# Fitting a nanobody to the helices of PrtN

The site on pyocin activator protein PrtN poses a problem of mixed chemistry. Its helices set leucine, isoleucine and tryptophan beside glutamate and lysine, so a binder has to cover greasy surface while accommodating nearby charges. The structures and outcomes that follow all come from a computer model and have not been checked by experiment.

Target sequence: MQTVATRPTAKQIRTEKMSKMPTETRLMLIHGNTHIPLETVAKEYLNLSPEVARRKANAQSLPWPVISADGNKKSPKFVSVSALAEWLDQIESKAKDEWAKVRN

Starting nanobody: QVQLVESGGGLVQAGGSLRLSCAASGSTDGINVMGWYRQAPGKQREVVATSLGAISINYADSVKGRFTISRDNDKNTVDLQMNNLKPEDTADYYCRASKLVDADDTEDYWGQGTQVTVSS

Predicted starting complex, target first:
């Protein structure tokens, strides 16, 4: 039986190529930087408000190292794409395992 | 502590479209995985689509190319756009949200579900 193959769109091809990249590369493409503001990372990947993110950073209770420009509590804080990628690989693996299990 | 409310279900003819929405309320800090499951009569609940931010979106093979998951963290919502619906998509659809910070600490929440019926 002969079928007409459906060609993927440019958007579909880019999405599939991106999903095969290392997590660090994908994060650099998404965020456009090797270091991402703490508040951006916390909102996107933990759904935290800026105030909570800063409090947890000061208490060293976030899952990634937080980089400060000069150690001042009021200085901007960042998370490296490398640290974020390592954490995301762990969480994504766990999420796939947990979400494959059915719960009633 | 976290409540999930689904909406958008209903009756639709085969080939049609529906958009499901799930709103999270309560102590939503830390919710990083959201998604949709479904359960057809007499069948086990199965995963339909999951989202961990923009970076990790996964679909069941049976819905790839027809369903699209999207999230809005500012509104604490996750939507499922369902296109080209088939009678086989008839099921109760459930929203699930999880707080996954590390391997040892998980919190899972489920909505009560919304019924989707696709007539032929």
């Amino acid at each position: 039986m002969q079928t007409v193959a459906t060609r993927p769109t440019a958007k579909q091809i880019r999405t599939e190529k991106m999903s095969k990249m290392p997590t660090e590369t994908r994060l650099m493409l998404i965020h456009g930087n090797t270091h991402i503001p703490l508040e951006t990372v916390a909102k996107e990947y933990l759904n935290l408000s800026p105030e909570v993110a800063r409090r947890k950073a000061n208490a060293q209770s976030l899952p990634w190292p937080v980089i400060s420009a000069d150690g001042n509590k009021k200085s901007p804080k960042f998370v490296s794409v490398s640290a974020l990628a390592e954490w995301l690989d762990q969480i994504e693996s766990k999420a796939k395992d947990e979400w494959a299990k059915v719960r009633n | 502590q976290v409540q999930l409310v689904e909406s958008g279900g209903g009756l639709v003819q085969a080939g049609g479209s529906l958009r499901l929405s799930c709103a999270a309320s309560g102590s939503t800090d830390g919710i990083n995985v959201m998604g949709w499951y479904r359960q057809a009569p007499g069948k086990q609940r199965e995963v339909v689509a999951t989202s961990l931010g923009a970076i990790s979106i996964n679909y069941a093979d049976s819905v790839k190319g027809r369903f699209t998951i999207s999230r809005d963290n500012d509104k604490n919502t996750v939507d499922l756009q369902m296109n080209n619906l088939k009678p086989e998509d008839t099921a109760d659809y459930y929203c699930r949200a999880s707080k996954l910070v590390d391997a040892d600490d998980t919190e899972d929440y489920w909505g009560q579900g919304t019924q989707v019926t696709v007539s032929s």

Residues are numbered sequentially along each chain, without an antibody numbering scheme. Each candidate is compared with the reference, the best design so far. Mutations are always in the binder, mostly in its three binding loops, CDR1, CDR2 and CDR3.

## CDR2 and the neighbouring loops

May we ask whether methionine in place of Ile55, with glutamine in place of Ser56, loosens the binder's hold? Yes, the predicted hold is reduced. In the reference, Ile55 of CDR2 rests against the target's Arg26, Leu27 and Ile30, while Ser56 hydrogen-bonds to its Glu92. The longer, more flexible replacements may fit less snugly, but the model cannot place this candidate reliably.

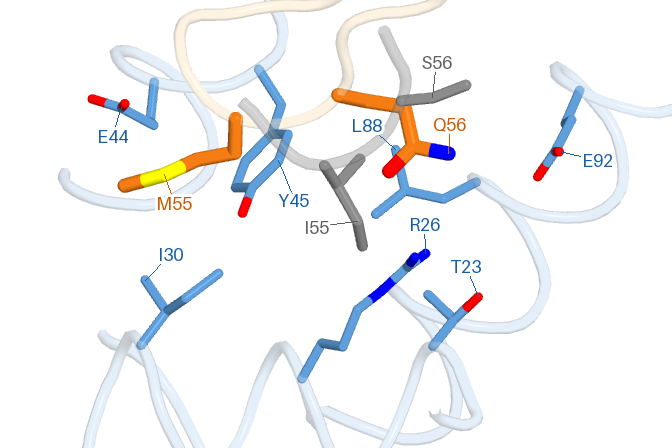
Methionine at 55 and glutamine at 56 near the target's Arg26, Ile30 and Glu92, with old side chains gray, new ones orange and target residues blue. Each close-up shows one of several predicted models, with close polar atoms joined by dashes; the text follows the consensus of the predictions, so the two can differ.

Could serine in place of Gly30, with leucine in place of Ser98, weaken the interaction? Unlikely; it is predicted to stay similar. Position 30 in CDR1 keeps its hydrogen bond to the target's Leu46, which needs only backbone atoms. In CDR3, position 98 trades a hydrogen bond to the target's Trp99 for contact with its Glu98, perhaps an even exchange.

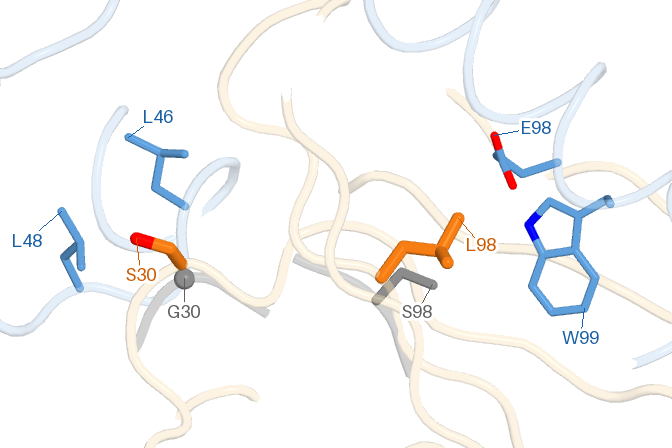
Serine at 30 and leucine at 98 with the target's Leu46, Glu98 and Trp99.

Is binding impaired by isoleucine in place of Val33? No, the model has it preserved. Valine at this CDR1 position lies against the target's Trp99, whereas isoleucine only grazes its Ile91 and Ala95. The binder's Tyr37 and Trp110 gain contact with the target's Val102, which may compensate.

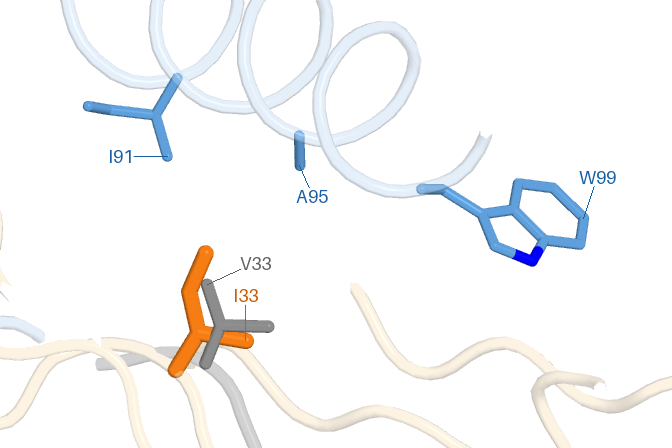
Isoleucine at 33 with the target's Ile91, Ala95 and Trp99.

Assume asparagine in place of Ser56. Is binding predicted to drop? Yes, it is, and the pose becomes uncertain. Asparagine could in principle donate a hydrogen bond to the target's Glu92 as serine does, so that ability alone seems insufficient here.

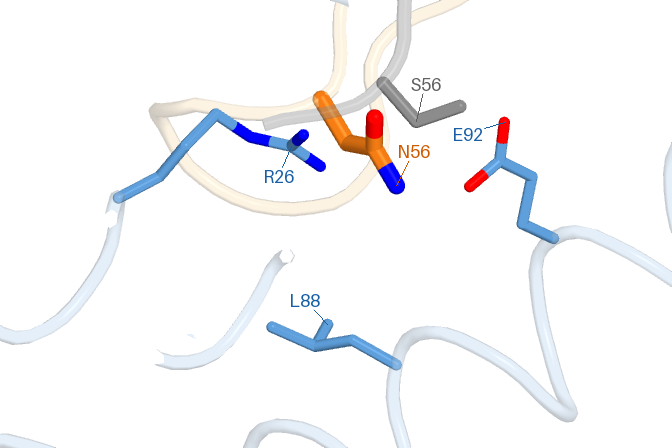
Asparagine at 56 with the target's Arg26, Leu88 and Glu92.

What's the verdict on leucine in place of Ile55, with aspartate in place of Ser56? Unfavourable, with weaker predicted binding and no dependable pose. Aspartate would put a negative charge beside the target's Glu92, and leucine changes the shape offered to its Leu27 and Ile30. Either could be responsible.

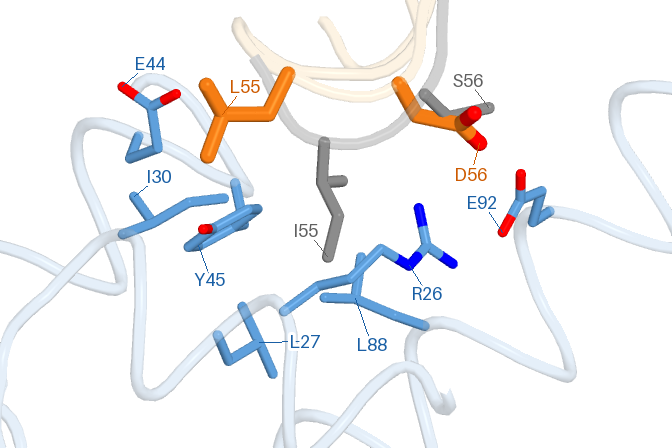
Leucine at 55 and aspartate at 56, laid onto the earlier design's pose, with the target's Leu27, Ile30 and Glu92.

Does phenylalanine in place of Leu52, with aspartate in place of Gly53, reduce the hold? Yes, the predicted hold is greatly reduced. Leu52 of CDR2 sits against the target's Leu88 and Ile91, and Gly53 brushes its Glu44. A bulky ring could crowd the first spot and an acid be repelled at the second, though the model offers no trustworthy pose to confirm either.

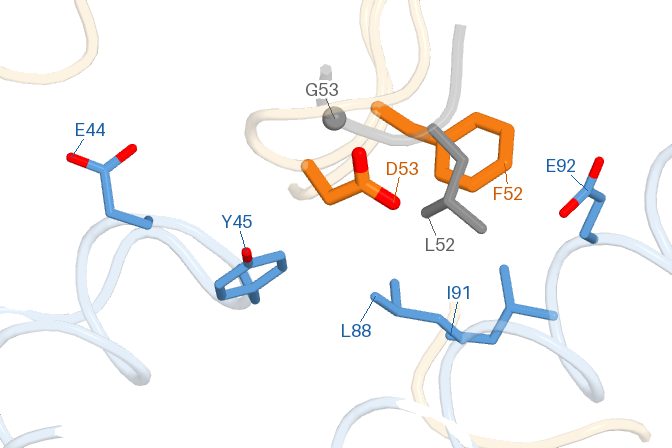
Phenylalanine at 52 and aspartate at 53 with the target's Glu44, Leu88 and Ile91.

## Around the target's Ile91

Could valine in place of Leu52, with histidine in place of Leu100, weaken the interaction? Probably not; the prediction is about level. The shorter valine still reaches the target's Ile91 but no longer its Leu88, and histidine in CDR3 covers the target's Ile91 and Ala95 as leucine does. New CDR1 contacts may offset a lost backbone hydrogen bond from the binder's Ala54 to the target's Glu44. The starting design remains the reference.

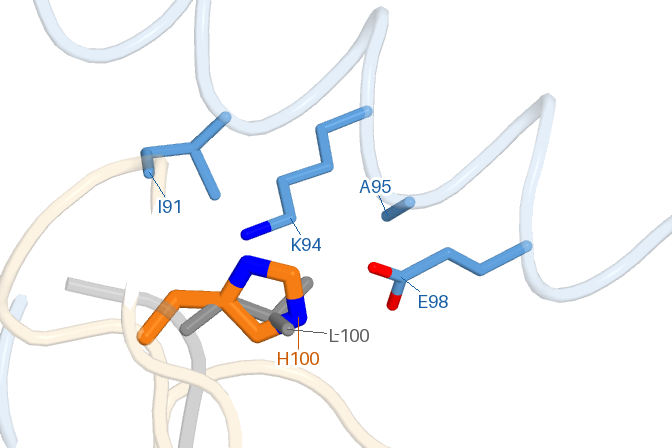
Histidine at 100 with the target's Ile91, Lys94, Ala95 and Glu98.

Is binding impaired by arginine in place of Leu100, with isoleucine in place of Val101? Not at all; it is enhanced in the model. Arginine's hydrocarbon stem keeps contact with the target's Ile91, while its charged tip forms a salt bridge with the target's Glu98. Isoleucine stays against the target's Pro63, although valine's backbone hydrogen bond to its Trp87 drops out. The salt bridge is a plausible source of the gain, but neither mutation is tested alone. Both carry forward into the new reference.

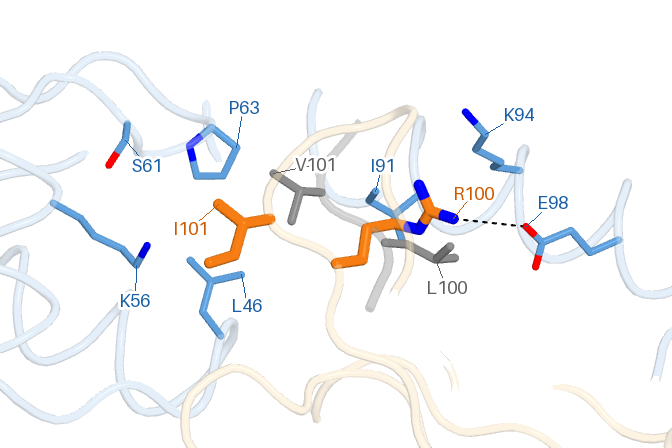
Arginine at 100 and isoleucine at 101 with the target's Pro63, Ile91 and Glu98.

Assume proline in place of Ala103 and tyrosine in place of Glu107, both in CDR3. Is binding predicted to drop? No, it is predicted to stay level. Proline gives up alanine's backbone hydrogen bond to the target's Lys94 and instead lays its ring against the target's Gln90 and Ile91. Position 107 makes no lasting contact with either side chain.

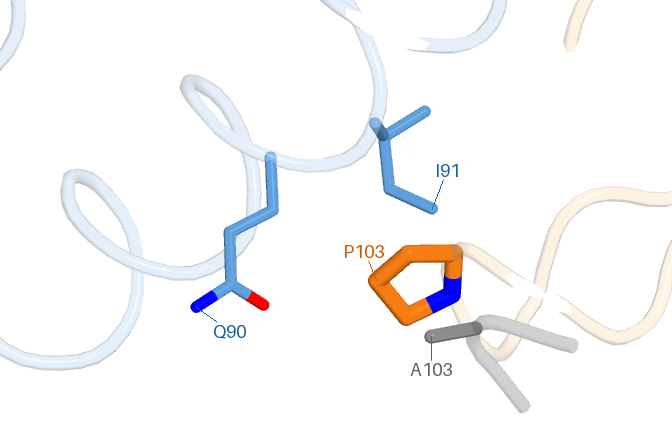
Proline at 103 with the target's Gln90 and Ile91.

What's the verdict on phenylalanine in place of Leu52, with threonine in place of Ser56? Strongly unfavourable: predicted binding is much weaker and the pose unresolved. The reference has Leu52 against the target's Ile91 and Ser56 bonded to its Glu92. Both candidates with phenylalanine at 52 fall sharply, which suggests limited room, though each carries a second mutation.

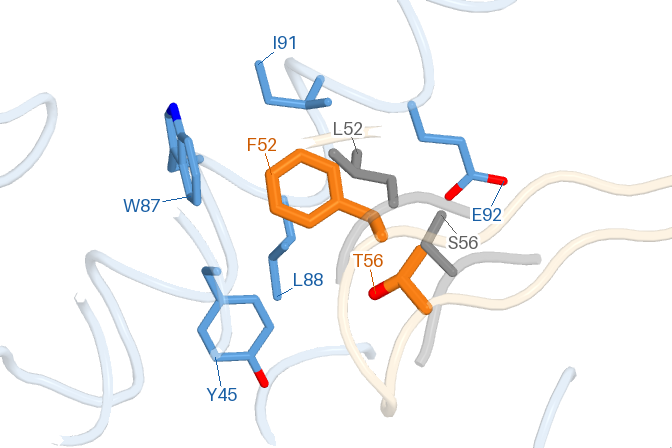
Phenylalanine at 52 and threonine at 56 with the target's Leu88, Ile91 and Glu92.

Does isoleucine in place of Val33, with proline in place of Ala103, loosen the hold? No, the predicted hold becomes firmer. Val33 has no stable contact in this reference, whereas isoleucine reaches the target's Trp99. Proline again loses the bond to the target's Lys94, now lying against its Trp87, Gln90 and Ile91. Neither mutation brings a gain in its earlier candidate, so the added nonpolar contact may depend on the surrounding residues. This candidate becomes the reference.

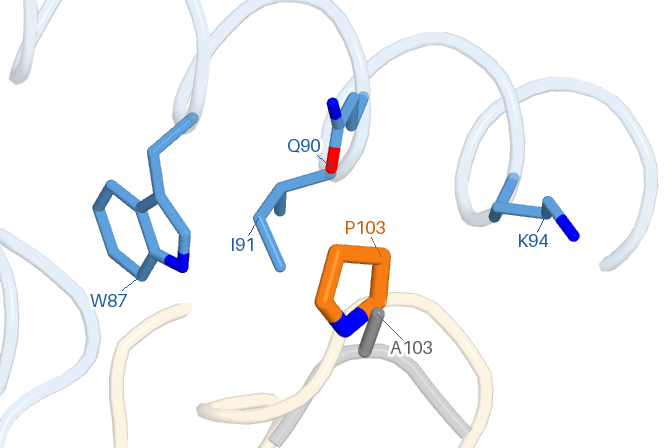
Proline at 103 with the target's Trp87, Gln90, Ile91 and Lys94.

## Across the three loops

Could valine in place of Asp29, with leucine in place of Ile33, weaken the interaction? Yes, the model expects it to weaken greatly. Asp29 of CDR1 leans on the target's Leu48, while valine only skims its Asn47 and Leu48. Leucine at 33 still meets the target's Trp99. These modest contact changes do not explain so large a loss.

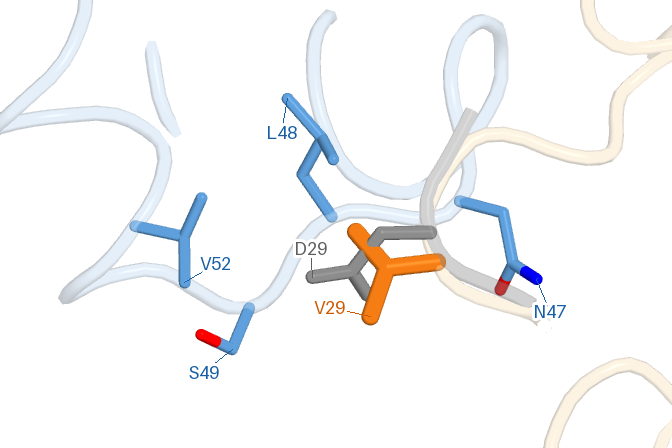
Valine at 29 with the target's Asn47 and Leu48.

Is binding impaired by phenylalanine in place of Ser56? Not at all; predicted binding is greatly enhanced. Serine's hydrogen bond to the target's Glu92 gives way to a ring that spreads over its Thr23, Leu88 and Glu92. The binder's Asn58 now hydrogen-bonds to that glutamate, and its Arg96 gains a salt bridge with the target's Glu98. The ring probably buries surface that glutamine, asparagine, aspartate and threonine cannot cover as well. This single mutation joins the reference.

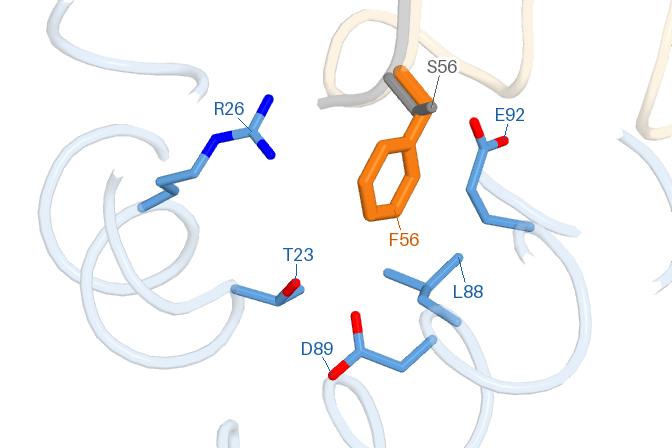
Phenylalanine at 56 with the target's Thr23, Leu88 and Glu92.

Assume tryptophan in place of Asp102 and serine in place of Thr106, both in CDR3. Is binding predicted to drop? No, it should stay about level. Aspartate only grazes the target's Ile91, whereas tryptophan lies along its Ser61, Leu62 and Pro63. Serine comes lightly against the target's Glu98, where threonine has no lasting contact. The contacts do not show why the extra coverage brings no gain.

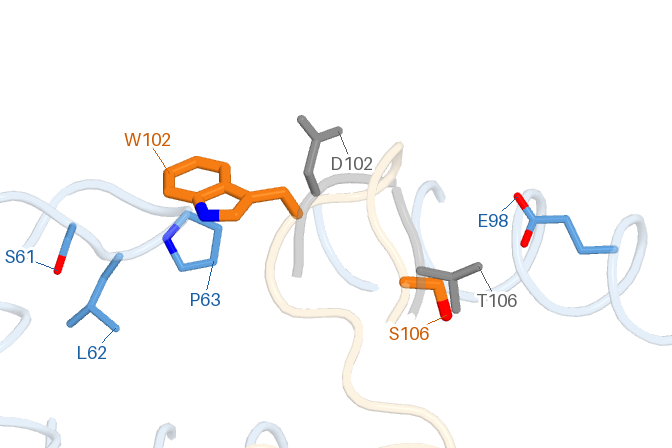
Tryptophan at 102 and serine at 106 with the target's Ser61, Leu62, Pro63 and Glu98.

What's the verdict on serine in place of Asp29? Neutral, with predicted binding essentially unchanged. Aspartate's contact with the target's Leu48 becomes a light touch along its Leu46, Asn47 and Leu48, and the binder's Asn73 loses a hydrogen bond to the backbone of the target's Lys43. The charge at 29 appears dispensable.

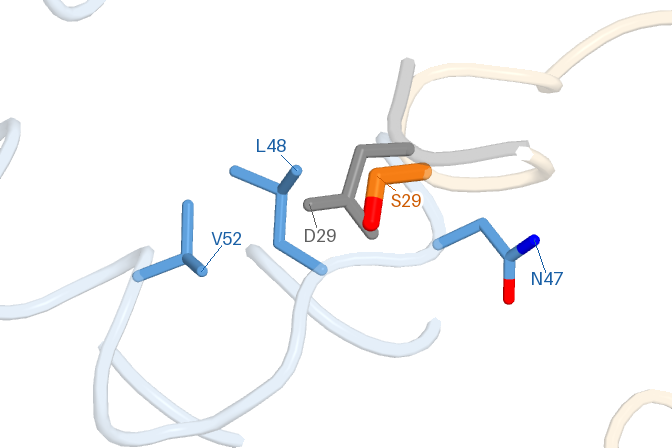
Serine at 29 with the target's Asn47, Leu48 and Val52.

Does serine in place of Asp29, with asparagine in place of Asp104, reduce the hold? No, the modelled hold is about the same. Serine again sits lightly beside the target's Leu48. In CDR3, the salt bridge from position 104 to the target's Lys94 becomes a hydrogen bond, which apparently serves about as well.

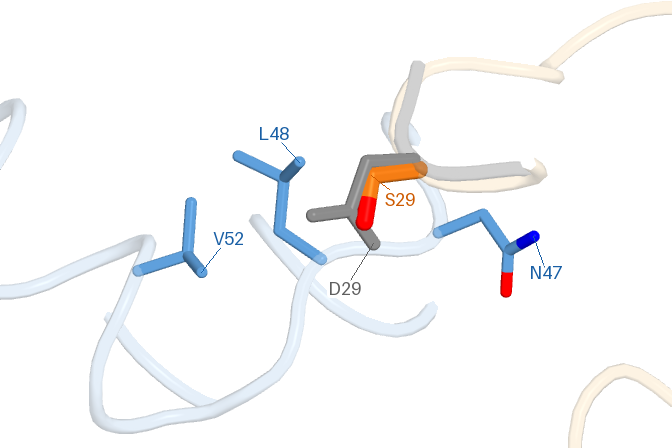
Serine at 29, from the candidate that also has asparagine at 104, with the target's Asn47 and Leu48.

## The whole interface

The best design carries Ile33, Phe56, Arg100, Ile101 and Pro103. Its predicted binding is far better than that of the start, and its interface is modelled with confidence.

Final nanobody: QVQLVESGGGLVQAGGSLRLSCAASGSTDGINIMGWYRQAPGKQREVVATSLGAIFINYADSVKGRFTISRDNDKNTVDLQMNNLKPEDTADYYCRASKRIDPDDTEDYWGQGTQVTVSS

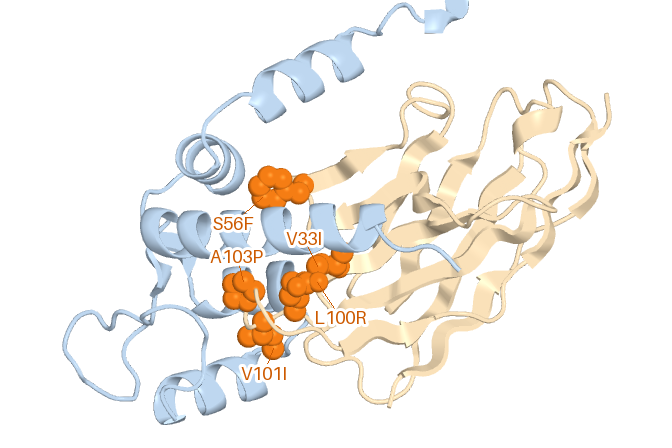
The final complex, with the target pale blue, the binder pale orange and the side chains that differ from the start as orange spheres.

The predictions favour nonpolar cover for the target's helices. The clearest preference is for phenylalanine at binder position 56, over the target's Thr23 and Leu88. Beside it, the model favours keeping Ile55 against the target's Leu27 and Ile30, and a compact aliphatic residue at 52 against its Ile91. The binder's Ile33, Tyr37, Thr50 and Arg96 surround the target's Trp99, while its Ile101 and Pro103 meet the target's Pro63 and Ile91 respectively.

Polar contacts complete the modelled fit. The binder's Arg96 and Arg100 pair with the target's Glu98, its Asn58 bonds to the target's Glu92, and the CDR1 backbone holds the target's Leu46 and Asn47. Position 104 can offer the target's Lys94 either an acid or an amide.

The predictions argue against swapping serine at 56 for another polar residue. With less certainty, because these mutations are only tested in pairs, they also disfavour a ring at 52, acids facing the target's Glu44 or Glu92, and valine at 29 combined with leucine at 33.